Biochemist: The target is an AraC-type arabinose-binding/dimerisation domain-containing protein from Nocardia: MTSEPDGLILPDRPTPGTNRTHVSLPAGTPVSYDPAAWDRTLVMVQQGILRLTCKSGREADFGAGTIIHLSGLPLAHIGAAGHDPVILLLLSPRPI

The starting antibody Fv, numbered sequentially along each chain, is: VH: DVQLQESGPGLVKPSQSLSLTCTVTGYSTPPLIYWNWIRQFPGNKLEWMGYIERNGSTYYNPSLKSRISITRDTSKNQFFLQLNSVTTEDTATYYCAITYNGQSYWGQGTLVTVSA VL: DIVLTQSPTIMSVSPGEKVTLTCSASSSVSTYVLYWYQQKPGSSPKVWIYSTSDLASGVPARFSGSGSGTSYSLTISSMEAEDAASYFCLQDLYIPYTFGGGTKLELK

This is the structural model for those sequences.
């Protein structure tokens, strides 16, 4: 691999040609992973701790400022770690 | 544009179940979308009841405990509300709504009266 | 449950006057997921402002939003007849998601 994909440094403000939205995920019960929901979507953890649960049962936690693509991962669930919700900033291409 | 329409009985007797259908027409659904039920009581107070997400997972207002069920029929672009063991306090205008990316699309609302 | 309090329930304002509507939360909520909805009689609510200060598509520039923590406001710089409606704040950070009780804005 001559270069790794350079992760987008997630901007603090909208990039032209993209949709930007905030989504909260509640504490407690995680949301089932739907790959289609995350297709072509860059995720930044805006506040709180994002917990990804793999189909294997392994968990990984990601704090505020983390930038990640959720598309194509072997996930079972996505949720908030602990007792507080997590807020995600989602960036996706604008529809044509 | 996406359009939503609620349908179902406008009058329900106490202790029975309230069942409503939301029919979605217009454009195809986006990948990141939540199908909500919201109700508005006499006096204009709004209550979020719950939503169902694309893969069928549901989230409910705890005030409705185990009385509420939200389901989808993806083949017909419909989603459904069932509220069991209703009382006169469940009298409200019921809205279905889809939320995504700073936009919300609401049905026109349907009044459901719970009365003996 | 987070209680969002909007007072007064009814506000009458003359054309051209500045309007400030307030939304007070019982505990801290997030600016990122604090919304304002507009509802006219006979119609369903429509998102008007999202993320505290971002105007929804088609909302006139005379509207603005601000706030943080437990205190949020919607401002109309100059009241127009079409702005007469009920306005509701919403938080969707903590389940249950909750709306304020609303303020009915009337034109004098």
């Amino acid at each position: 691999m001559t270069s790794e994909p350079d992760g987008l440094i997630l901007p603090d403000r909208p990039t032209p040609g993209t949709n930007r939205t905030h989504v909260s995920l509640p504490a407690g019960t995680p949301v089932s992973y739907d790959p289609a929901a995350w297709d072509r979507t860059l995720v930044m953890v805006q506040q709180g701790i994002l917990r990804l649960t793999c189909k294997s049962g392994r968990e990984a936690d990601f704090g505020a400022g983390t930038i990640i693509h959720l598309s194509g991962l072997p996930l079972a669930h996505i949720g908030a770690a602990g007792h507080d919700p997590v807020i995600l900033l989602l960036l996706s291409p604008r529809p044509i | 544009d996406v359009q939503l329409q609620e349908s179902g009985p406008g009058l329900v007797k106490p202790s029975q179940s309230l069942s409503l259908t939301c029919t979605v027409t217009g454009y195809s659904t986006p990948p990141l979308i939540y199908w909500n039920w919201i109700r508005q009581f006499p006096g204009n107070k709004l209550e979020w009841m719950g939503y169902i997400e694309r893969n069928g997972s549901t989230y409910y207002n705890p005030s409705l405990k185990s009385r509420i069920s939200i389901t989808r029929d993806t083949s017909k672009n419909q989603f459904f509300l069932q509220l069991n063991s209703v009382t006169t306090e469940d009298t409200a205008t019921y809205y279905c709504a889809i939320t995504y990316n700073g936009q919300s699309y609401w049905g026109q609302g349907t009044l459901v009266t719970v009365s003996a | 449950d987070i209680v969002l309090t909007q007072s007064p329930t009814i506000m009458s304002v003359s054309p051209g006057e500045k309007v400030t509507l307030t939304c007070s939360a019982s505990s801290s909520v997030s600016t990122y997921v604090l919304y304002w909805y507009q509802q006219k009689p006979g119609s369903s609510p429509k998102v008007w402002i999202y993320s505290t200060s971002d105007l929804a598509s088609g909302v006139p520039a005379r509207f603005s939003g601000s706030g943080s923590g437990t205190s949020y406001s919607l401002t109309i710089s100059s009241m127009e007849a079409e702005d007469a409606a009920s306005y509701f704040c919403l938080q969707d950070l903590y389940i249950p998601y909750t709306f304020g009780g609303g303020t009915k804005l009337e034109l004098k």

Structural biologist: All the structures and outcomes here are computed, not measured.

Biochemist: Is the mutant with heavy N101W and light S30Q a stronger binder?

Structural biologist: No, it's predicted to be far weaker. Heavy Asn101, in CDR-H3, grazes target Asn19 and Thr21, and light Ser30 grazes Gln47 and Ile87. Larger side chains may crowd these spots, but no reliable pose emerges to show it.

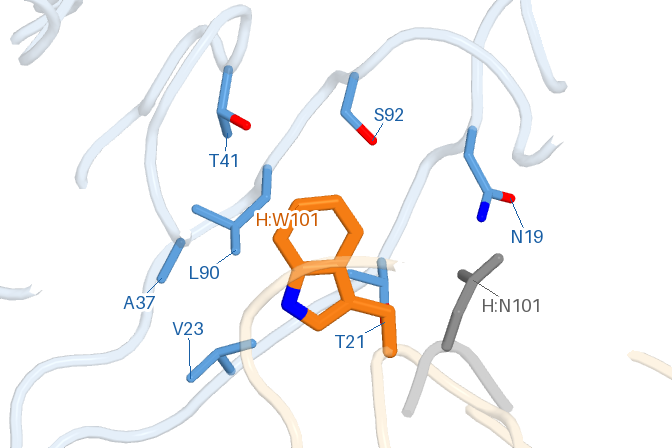
Heavy N101W near target Asn19 and Thr21, with the old side chain gray, the new one orange and target residues blue. Only one of the repeated predictions is pictured each time, with dashes for its possible hydrogen bonds; the discussion ignores those that don't recur across predictions.

Biochemist: Does heavy N101D with light D92L make a better binder?

Structural biologist: No, a much worse one in the model. Heavy 101 gains a charge, and light Asp92, whose backbone hydrogen-bonds to target Ser24, turns hydrophobic. With the pose uncertain, I can't assign blame.

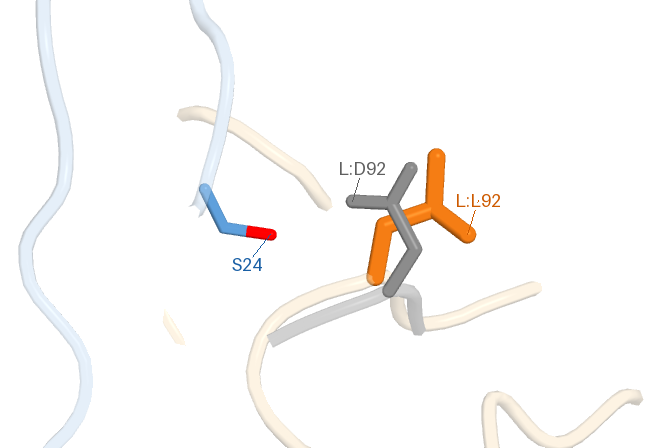
Light D92L beside target Ser24, with the mutant laid onto the earlier pose.

Biochemist: What would you expect from heavy T29S/Y34K with light D92N?

Structural biologist: Stronger binding, probably, so this becomes the incumbent. In CDR-H1, heavy Tyr34 only brushes target Val23, whereas the long, flexible lysine hydrogen-bonds to the Ser24 backbone. Light Asn92 keeps its backbone bond, heavy 29 still makes no lasting contact, and light Tyr94 gains a bond to target Asp84. The lysine plausibly helps, but it isn't isolated.

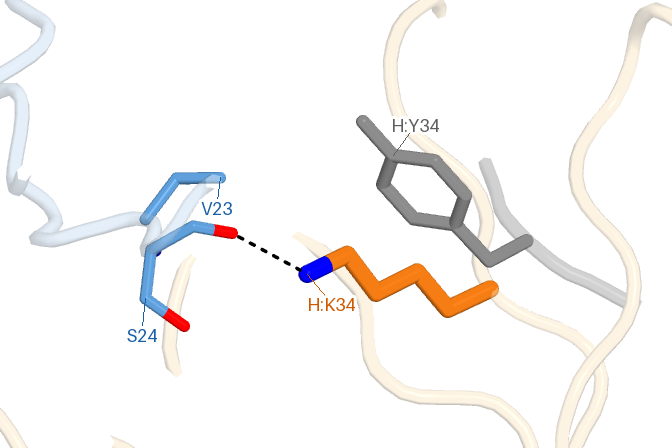
Heavy Y34K beside target Val23 and Ser24.

Biochemist: Is light Y32W/Y35K/Y94I positive, negative or null for affinity?

Structural biologist: Strongly negative, most likely. Light Tyr32 lies against target His22, Gln46 and Ile87 and hydrogen-bonds to Gln46. Tyr35 skims His22, while Tyr94 covers Pro85 and bonds to Asp84. Replacing all three leaves no dependable pose to interpret.

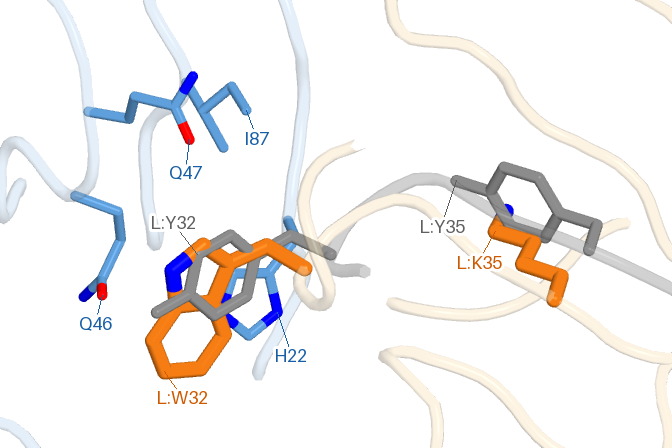
Light Y32W/Y35K with target His22, Gln46 and Ile87.

Biochemist: Does the mutant with heavy K34V and light L93S bind more strongly?

Structural biologist: No, it's predicted to be weaker, and the pose moves. Valine cannot make the lysine's bond to target Ser24. Light Leu93, in CDR-L3, nestles against target Pro85 and Ile87, but the small, polar serine hardly reaches Ser24 and Pro85. Either loss could matter.

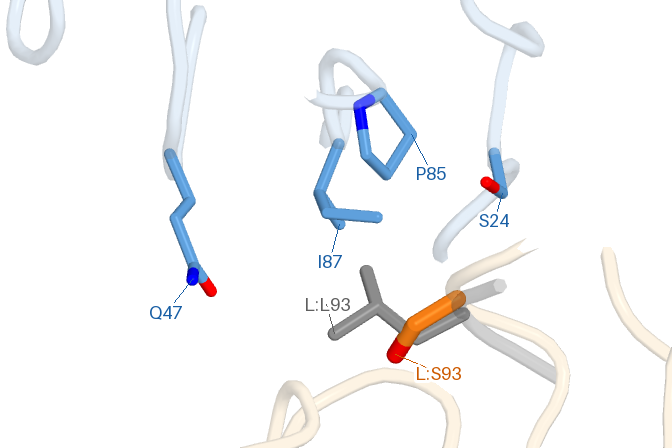
Light L93S near target Ser24, Pro85 and Ile87.

Biochemist: Do heavy Y59W and light Y32E improve the binder?

Structural biologist: No, the model makes it worse, with a shifted pose. Heavy Tyr59, in CDR-H2, rests on target Pro26 and bonds to the Thr29 backbone. Tryptophan trades that bond for contact with Val31. Light Glu32 keeps His22 and Ile87 but loses Gln46, and a charge may suit that partly hydrophobic patch poorly.

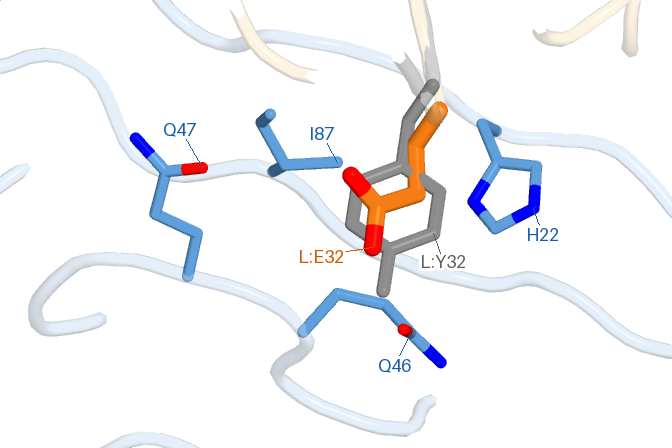
Light Y32E among target His22, Gln46 and Ile87.

Biochemist: What should I expect with light Y32F/I95L?

Structural biologist: Roughly unchanged predicted binding, so the incumbent stays. Light Phe32 retains the packing without the Gln46 bond, and Leu95 meets target Pro26 as isoleucine does. Elsewhere, light Ser51 and Tyr97 gain hydrogen bonds while heavy Asn55 loses one. The ring at light 32 seems more important than its hydroxyl.

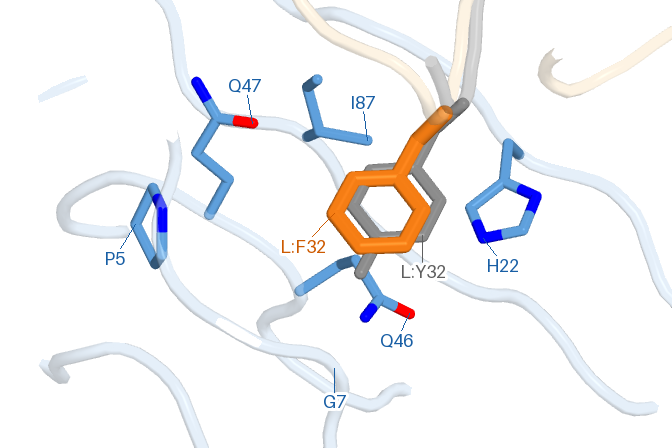
Light Y32F with target His22, Gln46 and Ile87.

Biochemist: How do you rate heavy Y51W/N55S with light S30H for affinity?

Structural biologist: Very negative, most likely. In the incumbent, heavy Tyr51 grazes target Pro26, heavy Asn55 bonds to the Ser32 backbone, and light Ser30 bonds to Gln47. Resizing them could spoil those bonds, but there's no trustworthy pose to check.

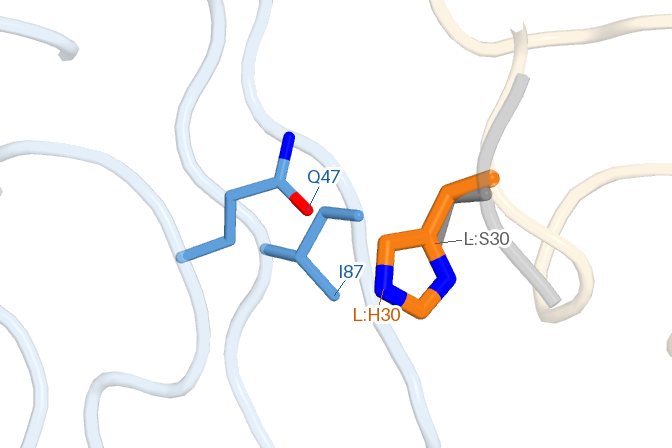
Light S30H near target Gln47 and Ile87.

Biochemist: Is the mutant with heavy N101T and light Y35K any stronger?

Structural biologist: No, its computed binding is weaker. Heavy 101 swaps the incumbent's packing against target Asn19 and Thr21 for a bond to the His22 backbone. Light Lys35 loses tyrosine's slight touch on His22, and the light Tyr94 bond to Asp84 disappears. The new bond apparently doesn't compensate.

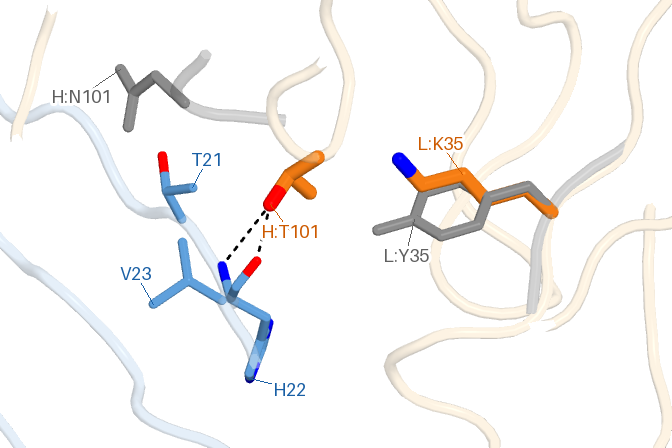
Heavy N101T and light Y35K near target Thr21 and His22, with the old binder laid onto the new pose.

Biochemist: Does heavy Y59F make it a better binder?

Structural biologist: No, it's predicted to be about the same. Phenylalanine keeps target Pro26, adds Val31 and gives up the Thr29 bond. The pose shifts, and light Tyr97 bonds to target Ser24. This hydroxyl looks dispensable.

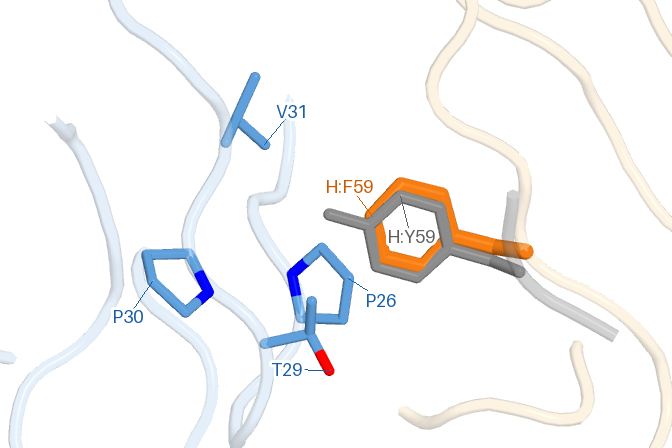
Heavy Y59F with target Pro26, Thr29 and Val31.

Biochemist: What would you expect from heavy Y59W with light Y35R/I95M?

Structural biologist: Weaker binding, likely. Heavy Trp59 and light Met95 both keep target Pro26, but light Arg35 finds no stable partner. The pose moves, and the bonds to target Thr29 and Asp84 vanish. Tryptophan at heavy 59 and positive charge at light 35 each recur in poorer mutants, though never alone.

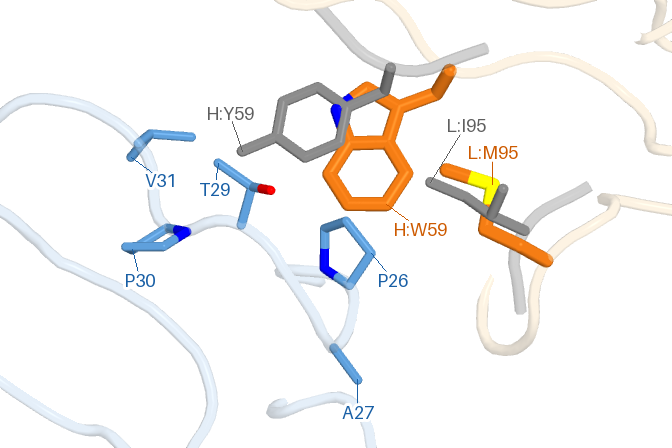
Heavy Y59W and light I95M around target Pro26.

Biochemist: And light Y97P: positive, negative or null?

Structural biologist: Negative, most likely. Light Tyr97 merely brushes target Ser24 and Pro26, and proline makes no lasting contact. Despite some light-chain gains, heavy Lys34 and Asn55 lose their bonds to the target backbone, and heavy Tyr59 leaves Pro26. Perhaps proline reshapes CDR-L3 and disturbs the adjacent heavy loops.

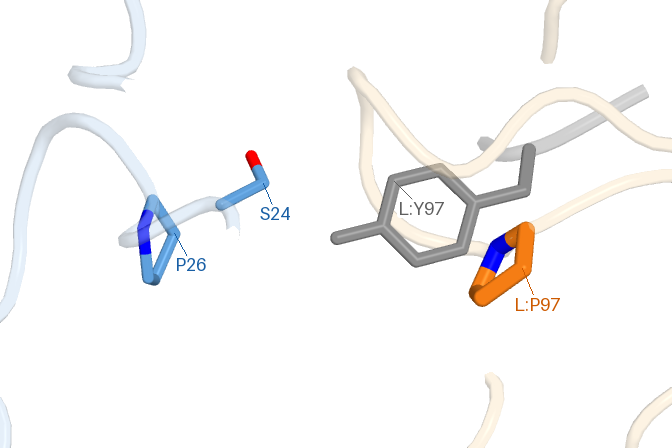
Light Y97P near target Ser24 and Pro26.

Biochemist: Is the heavy E53Y/Y59N mutant a stronger binder?

Structural biologist: Yes, it's predicted to be stronger and becomes the incumbent. Heavy 53 still meets target Val31, whose hydrophobic side chain plausibly prefers a ring to a carboxylate. Heavy Asn59 loses the Thr29 bond and scarcely reaches Pro26. Heavy Leu32 gains Val31 and light Tyr97 bonds to Ser24, though the Asp84 bond goes. Neither substitution can take sole credit.

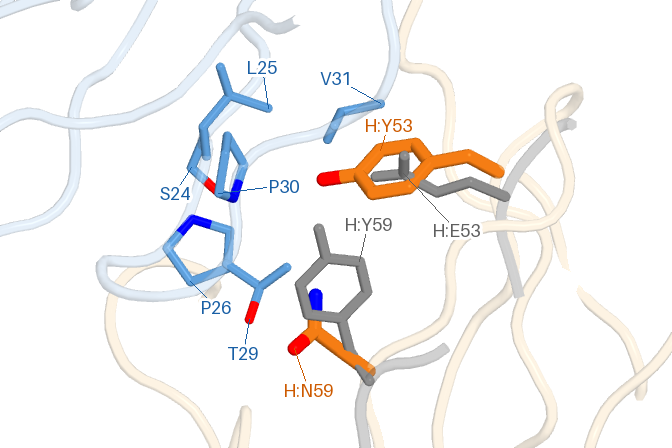
Heavy E53Y/Y59N with target Pro26, Thr29 and Val31.

Biochemist: Does heavy L32F improve on that?

Structural biologist: Yes, greatly in the prediction, making it the new incumbent. Heavy Leu32 occupies a hydrophobic pocket of target Val23, Leu25, Val31 and Trp38. Phenylalanine keeps all four and adds Ala37, through packing and a backbone-to-backbone bond. Heavy Pro31 leaves Ala37 and Trp38, while heavy Val2 and Ser28 engage target Ile96 and heavy Pro30 bonds to Arg94. I infer that the ring fills the pocket better and reseats CDR-H1.

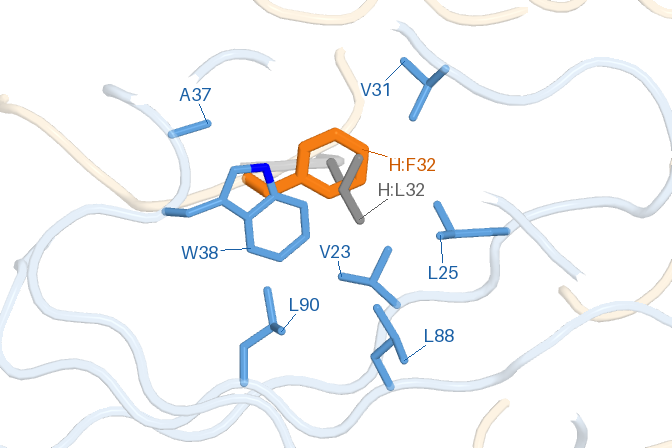
Heavy L32F among target Val23, Leu25, Val31, Ala37 and Trp38.

Biochemist: What do you expect from heavy S57I/Y105F with light D54N?

Structural biologist: Much weaker binding, likely. Heavy 57 loses its faint contact with target Val31 and Ser32, heavy 105 comes off Ile96, and heavy Phe32 loses its Ala37 packing. Light 54 has no steady contact either way. These modest losses don't fully explain the drop.

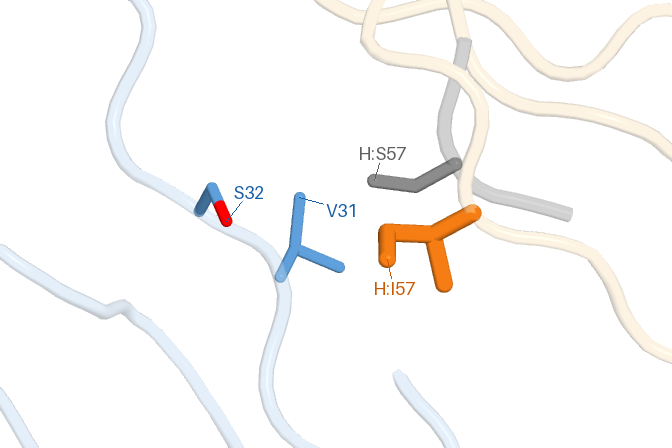
Heavy S57I near target Val31 and Ser32.

Biochemist: Which design comes out best?

Structural biologist: The one carrying heavy T29S/L32F/Y34K/E53Y/Y59N and light D92N, with a confident pose and far better predicted binding than the start: VH: DVQLQESGPGLVKPSQSLSLTCTVTGYSSPPFIKWNWIRQFPGNKLEWMGYIYRNGSTNYNPSLKSRISITRDTSKNQFFLQLNSVTTEDTATYYCAITYNGQSYWGQGTLVTVSA VL: DIVLTQSPTIMSVSPGEKVTLTCSASSSVSTYVLYWYQQKPGSSPKVWIYSTSDLASGVPARFSGSGSGTSYSLTISSMEAEDAASYFCLQNLYIPYTFGGGTKLELK

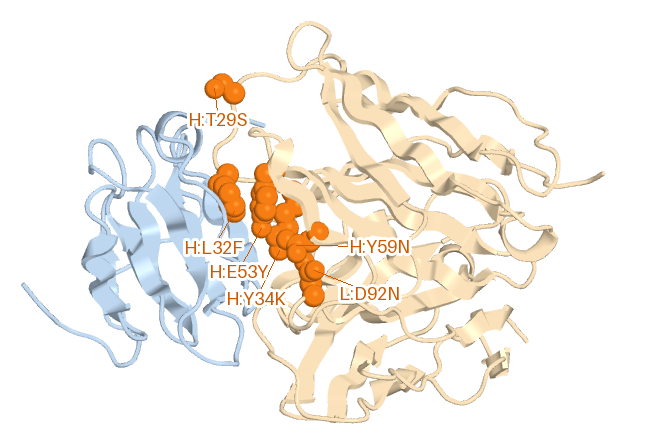
The final complex, with the target pale blue, the binder pale orange and changed side chains as orange spheres.

Biochemist: So what does this target want?

Structural biologist: The predictions most clearly favor phenylalanine at heavy 32, in the pocket beside target Trp38. With less certain individual credit, they favor tyrosine at heavy 53 against Val31 and lysine at heavy 34 bonding to Ser24. Heavy Arg54 forms a salt bridge with target Asp34, heavy Asn55 and Asn101 bond to the target backbone, and heavy Tyr100 and Tyr105 pack against Ile96.

On the light chain, they favor tyrosine or phenylalanine at 32 against target His22, and hydrophobic side chains at 93 and 95 against Ile87 and Pro26. Avoid proline at light 97. Be wary of charge at light 32 or 35, tryptophan at heavy 59 and replacing heavy Asn101, though that evidence comes only from combined substitutions.